Editing a minibinder against a heavy-metal-associated domain

How can a binder grip a surface that offers little hydrophobic bulk? This site on a heavy-metal-associated domain-containing protein from Erysipelothrix presents glycines, exposed backbone, a pair of cysteines and charges of both signs. A partner has to fit these closely and replace the hydrogen bonds they would otherwise make with water.

Target sequence: MEKEFKVTGMTCGGCVRHVTHAVQDIVGVETVDVDLTSGIAKVKADASVTDAQIIAAINESGYSAQ

Starting minibinder sequence: GKKRRVLELLERSIERARSVVPSASLRRMLRKFYEGFLIQEESEVRAFATNQANNLVEMAKSDPRGLRFMMELRRRVRRALQ

Modelled complex:
Amino acid sequence: MEKEFKVTGMTCGGCVRHVTHAVQDIVGVETVDVDLTSGIAKVKADASVTDAQIIAAINESGYSAQ
Amino acid sequence: GKKRRVLELLERSIERARSVVPSASLRRMLRKFYEGFLIQEESEVRAFATNQANNLVEMAKSDPRGLRFMMELRRRVRRALQ
């Protein structure tokens, strides 16, 4: 899959790295690109990874994703 | 330094939260704060810790015991940061 998620609650570069690591830790995620200015996380992953898994990982890290 | 002080505070807080914070999701968020904080460079720790402490307070607003815990944690994080 290749999808974009809107993330709010990121205020610094450390927040971007935090979200990146949280999503990368999901088994099957290939690449993650998070842009602080737009709040967009671009995720490339295999077909077994669901939107819900990505959203949950971001939410559990203290951010809001949709 | 500040990073070490905040790390030690978060470790203690994770242990205390096991018995004080009923919400499993809030307890997981606190652990994620700790994990995210570990990877921060010294120059980044103030901004990251401030952001995460504020986010935890916001996320706890529907849980009175969790809210009190996270407000106290935020106070202690602010003190540890100077």

All structures and outcomes here are computed predictions, not laboratory measurements. The 82-residue binder meets the target mainly through its second and third helices. Each trial edits the best binder so far, the incumbent, and is compared with it.

1. With Asn51→Tyr, the binder is predicted to bind less strongly. In helix 3, the asparagine hydrogen-bonds to the target's Gly9 backbone and Thr11, and rests against Thr11 and Cys15. Tyrosine reaches instead to target Gly62 and Tyr63, while binder Lys32, Ala47 and Phe48 each lose some packing. The ring seems too large for the original niche, and Asn51 stays.

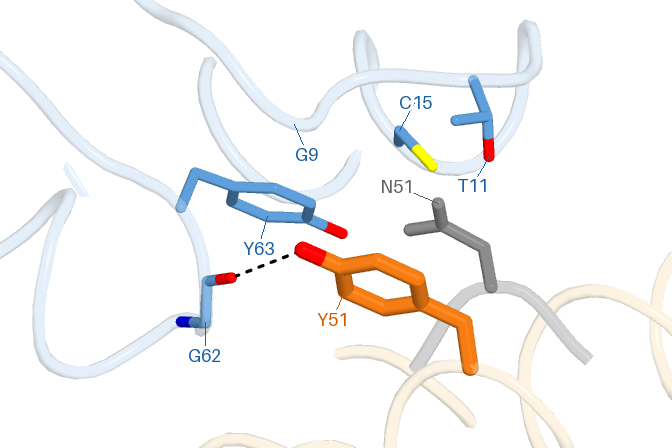
Asn51→Tyr, with the old side chain gray, the new one orange, and target Gly9, Thr11, Cys15, Gly62 and Tyr63 blue. Here and below, any dashes link polar atoms that lie close in one sampled model; the description keeps to bonds found in a majority of the models.

2. Modelling suggests that Lys32→Tyr, Asn51→Gln and Gln52→Tyr together greatly hinder recognition. In the incumbent, Lys32 meets target His18, Glu60 and Ser61, Asn51 holds the target's Gly9 loop, and Gln52 hydrogen-bonds to target Ser61 and Tyr63. The variant cannot be placed reliably, so no single edit can be blamed. All are dropped.

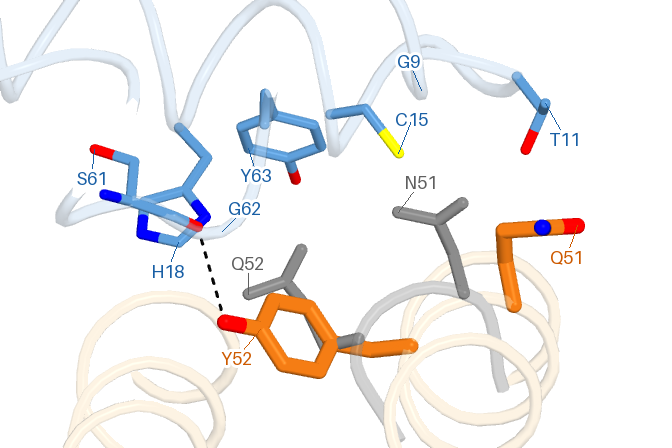
Asn51→Gln and Gln52→Tyr beside target Gly9, Thr11, Ser61 and Tyr63.

3. The predicted effect of Met29→Arg, Gly36→Thr and Ile39→Arg is much weaker binding. Along helix 2, Met29 lies against target Glu60, Gly36 grazes target His18, and Ile39 covers target Arg17 and His21. No dependable complex emerges after the edits. Crowding, or repulsion from target Arg17, could contribute. The incumbent stands.

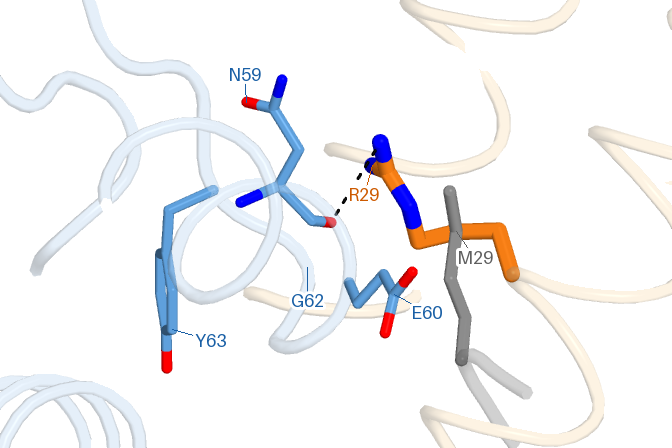
Met29→Arg near target Asn59, Glu60, Gly62 and Tyr63.

4. The computed outcome of Arg46→Lys is improved engagement. Neither side chain at this helix 3 position keeps a steady hold on the target, and both are positive. Elsewhere, binder Asn51 and Met59 lose packing against target Thr11 and Gly62, respectively, so the contacts do not explain the gain. Lys46 is carried forward.

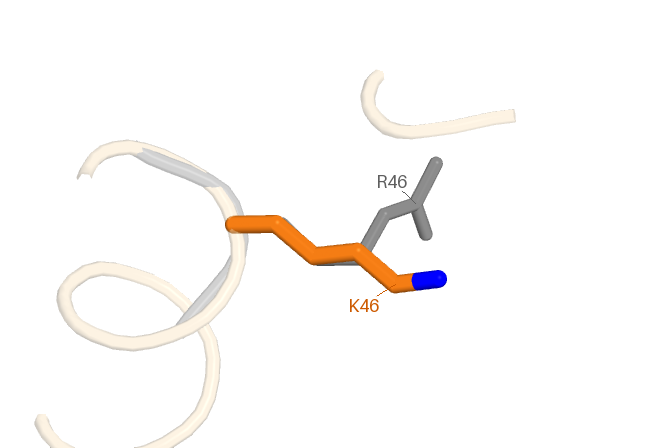
Arg46→Lys, with no target residue near enough to draw.

5. Put simply, Ala24→Pro, Met59→Lys and Arg76→Glu are expected to make the binder stick more tightly. Met59, in helix 3, only brushes the target, whereas lysine rests on target Gly62 and hydrogen-bonds to the target's Tyr63 backbone and Ser64. Binder Asn51 and Gln52 also gain packing. Lysine's amine on a long, flexible chain plausibly suits this polar edge. However, positions 24 and 76, in helices 2 and 4, could contribute despite lacking steady target contacts. All three edits enter the incumbent.

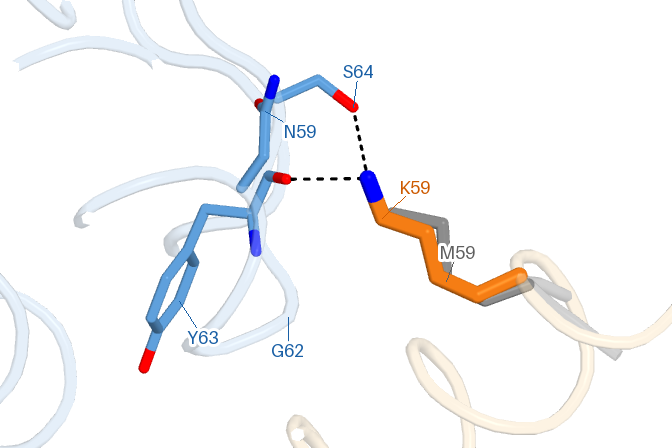
Met59→Lys beside target Gly62, Tyr63 and Ser64.

6. Next come Lys32→Gln, Gly36→Phe and Lys59→Glu, together predicted to bind far more loosely than the incumbent. They alter the residue lying on target Glu60 and Ser61, add bulk beside target His18, and remove the donor serving target Tyr63 and Ser64. With the variant's placement uncertain, the cause is unresolved. None is kept.

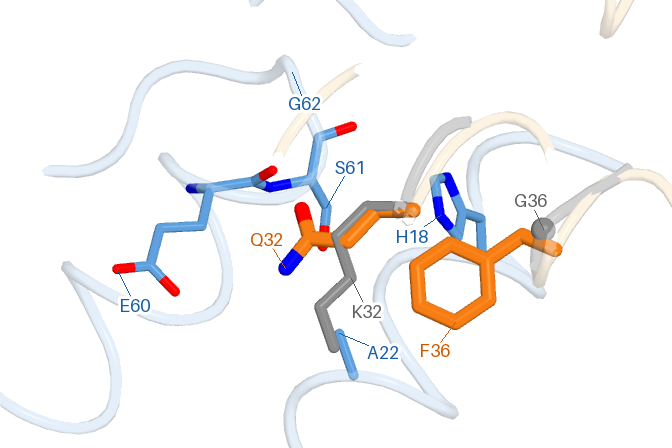
Lys32→Gln and Gly36→Phe, laid onto the earlier design's pose, near target His18, Glu60 and Ser61.

7. Edited by Met29→Gln, the binder is predicted to bind much less strongly. Glutamine still lies against target Glu60 and also touches target Gly62. But binder Gln40 loses a hydrogen bond to target Arg17, and binder Asn51 and Gln52 lose packing. Nonpolar methionine may help seat helix 2 in a way that a polar replacement cannot. Met29 remains.

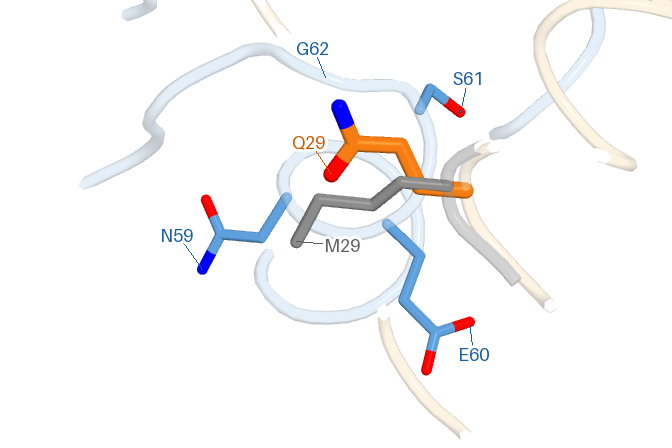
Met29→Gln beside target Glu60 and Gly62.

8. The model suggests that Gln52→Asn leaves recognition about the same. The shorter amide in helix 3 keeps the hydrogen bond to target Tyr63 but loses the one to the target's Ser61 backbone. Binder Asn51 gains a bond to the target's Thr11 backbone, while binder Ile39 and Gln40 give up contacts. These shifts may offset one another, and the incumbent is unchanged.

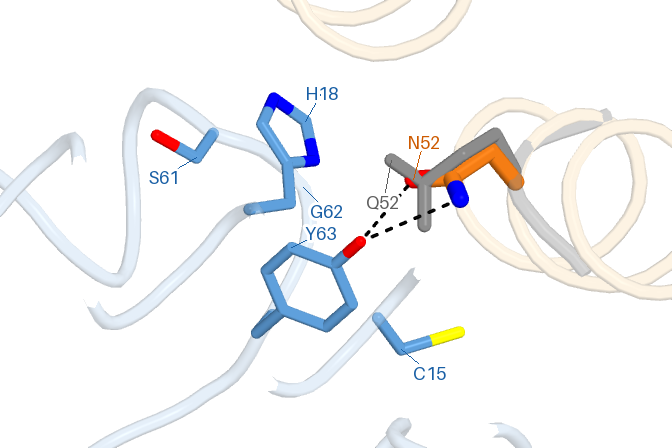
Gln52→Asn near target Ser61 and Tyr63.

9. The expected effect of Asn55→Trp is far weaker binding. From helix 3, asparagine bridges the backbones of target Gly9 and Gly62. Glycines allow a close approach, which suits a compact amide. A bulky indole probably cannot reproduce that bridge, though the variant yields no trustworthy complex to inspect. Asn55 stays.

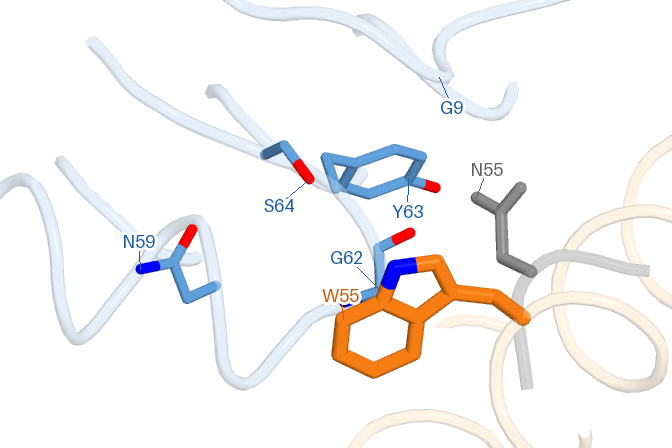
Asn55→Trp beside target Gly9, Gly62 and Tyr63.

10. For Phe37→Val, the modelled outcome is better engagement. Neither residue at this helix 2 position makes lasting contact with the target, so the interface offers no direct explanation. A smaller side chain might change how the binder's own helices settle together. Val37 joins the incumbent.

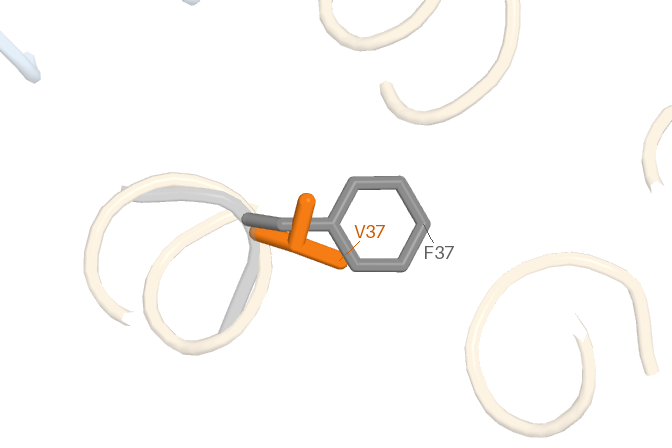
Phe37→Val, with no target residue within drawing range.

11. In short, Gln40→Tyr is predicted to make the binder stick much less tightly. This loop residue keeps its contacts with target Gly14 and adds others with target Arg17 and His18. Although further contacts appear elsewhere, binder Lys32 loses packing against target Glu60, as does binder Ile39 against target Arg17. The ring may displace helix 2, a reminder that new contacts can carry a cost. Gln40 is retained.

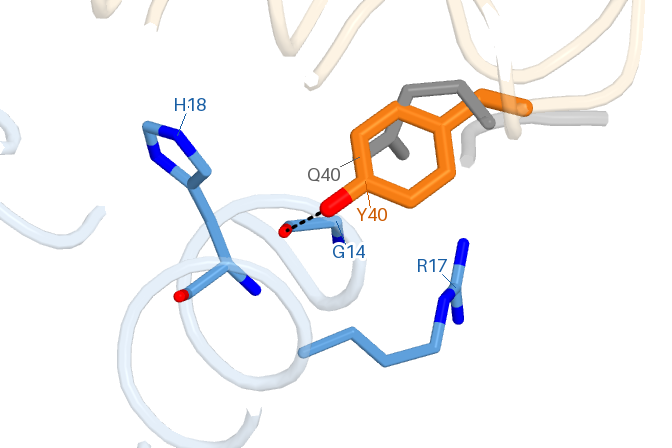
Gln40→Tyr beside target Gly14, Arg17 and His18.

12. Consider Gln40→Phe, Glu41→Gln and Phe48→Lys: the predicted grip is far looser than the incumbent's. Beforehand, Gln40 bonds to target Gly14, Glu41 skims target Arg17, and Phe48 in helix 3 covers target Gly14, Cys15 and His18. Replacing that flat ring with a charge could be costly, but the edits are confounded and the new arrangement is uncertain. All are discarded.

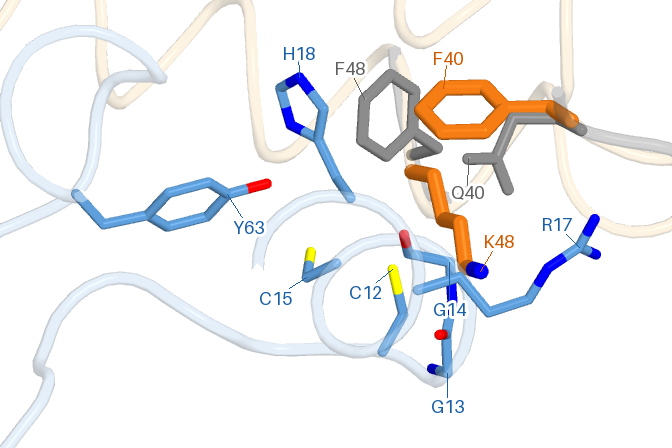
Phe48→Lys and Gln40→Phe, laid onto the earlier design's pose, near target Gly14, Cys15, Arg17 and His18.

13. With Ala47→Ile, Phe48→Asn and Lys59→His, the binder is expected to bind much less strongly. These edits enlarge the residue touching target Cys12, remove the ring over target Cys15, and shorten the reach toward target Ser64. Any could matter, and no reliable binding geometry separates them. The incumbent holds.

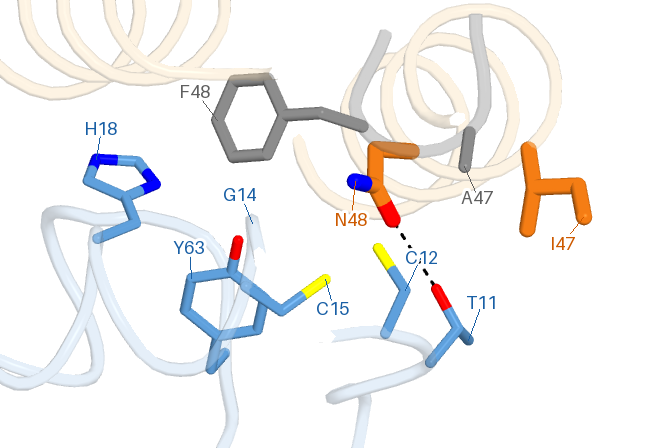
Phe48→Asn and Ala47→Ile near target Cys12, Gly14, Cys15 and His18.

14. Modelling suggests that Lys32→Thr has little effect on recognition. Threonine preserves the backbone hydrogen bond to target His18 and the packing against target Glu60 and Ser61, adding a bond to that glutamate's backbone. A positive charge therefore seems dispensable here, but without a clear gain Lys32 stays.

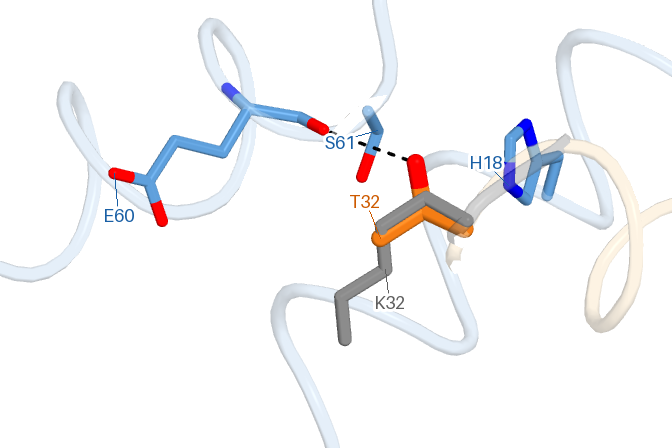
Lys32→Thr beside target His18, Glu60 and Ser61.

15. The predicted effect of Lys59→Tyr is weaker binding. Lysine's contacts with target Gly62, Tyr63 and Ser64 disappear, and tyrosine finds no stable replacements. This supports the idea that a flexible donor fits this edge better than a rigid ring. Lys59 is kept.

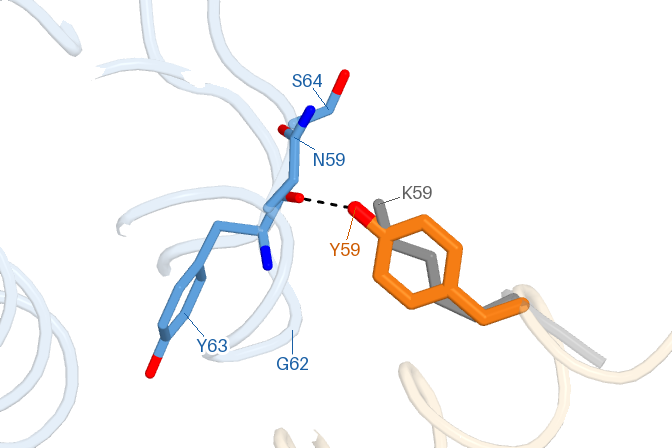
Lys59→Tyr near target Gly62, Tyr63 and Ser64.

16. The computed outcome of Ile39→Leu, Glu44→Asp and Gln52→Leu is essentially unchanged engagement. Leu39 still touches target His21 but releases target Arg17, whose salt bridge survives with binder Asp44. Leu52 exchanges hydrogen bonds for packing against target His18 and Tyr63, which may compensate for the losses. The edits are not adopted.

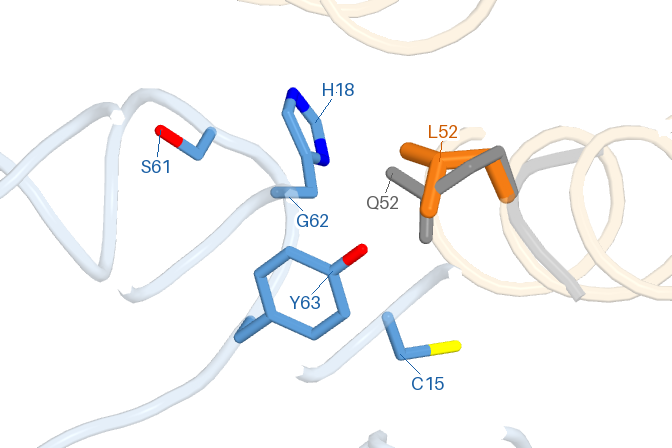
Gln52→Leu beside target His18, Ser61 and Tyr63.

The best design is the incumbent from trial 10, carrying Ala24→Pro, Phe37→Val, Arg46→Lys, Met59→Lys and Arg76→Glu. It is predicted to bind far better than the starting design, with a confidently modelled interface.

Final sequence: GKKRRVLELLERSIERARSVVPSPSLRRMLRKFYEGVLIQEESEVKAFATNQANNLVEKAKSDPRGLRFMMELRREVRRALQ

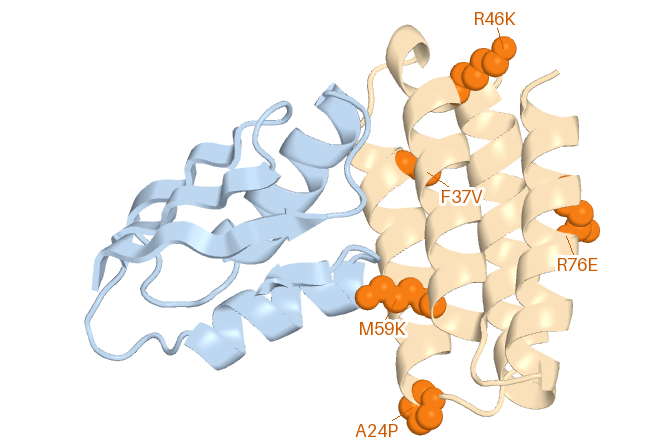
The whole final complex, with the target pale blue, the binder pale orange and side chains that differ from the start as orange spheres.

The predictions favor compact amides at binder positions 51 and 55, facing the target's Gly9, Thr11 and Gly62, and a flexible lysine at 59 reaching target Tyr63 and Ser64. They also favor keeping binder Met29 against target Glu60 and binder Gln40 against target Gly14. The best model has a small Ala47 and an aromatic Phe48 over the target's cysteines, though neither is tested alone. Its salt bridges join binder Arg28 to target Glu60 and binder Glu44 to target Arg17.

There is room for threonine at binder position 32, asparagine at 52, or Leu39, Asp44 and Leu52 together. Positions without steady target contact also deserve attention, since Val37 and Lys46 each improve predicted binding. The substitutions that the predictions most clearly discourage are a polar replacement for Met29 and bulky aromatic rings at binder positions 40, 51, 55 and 59.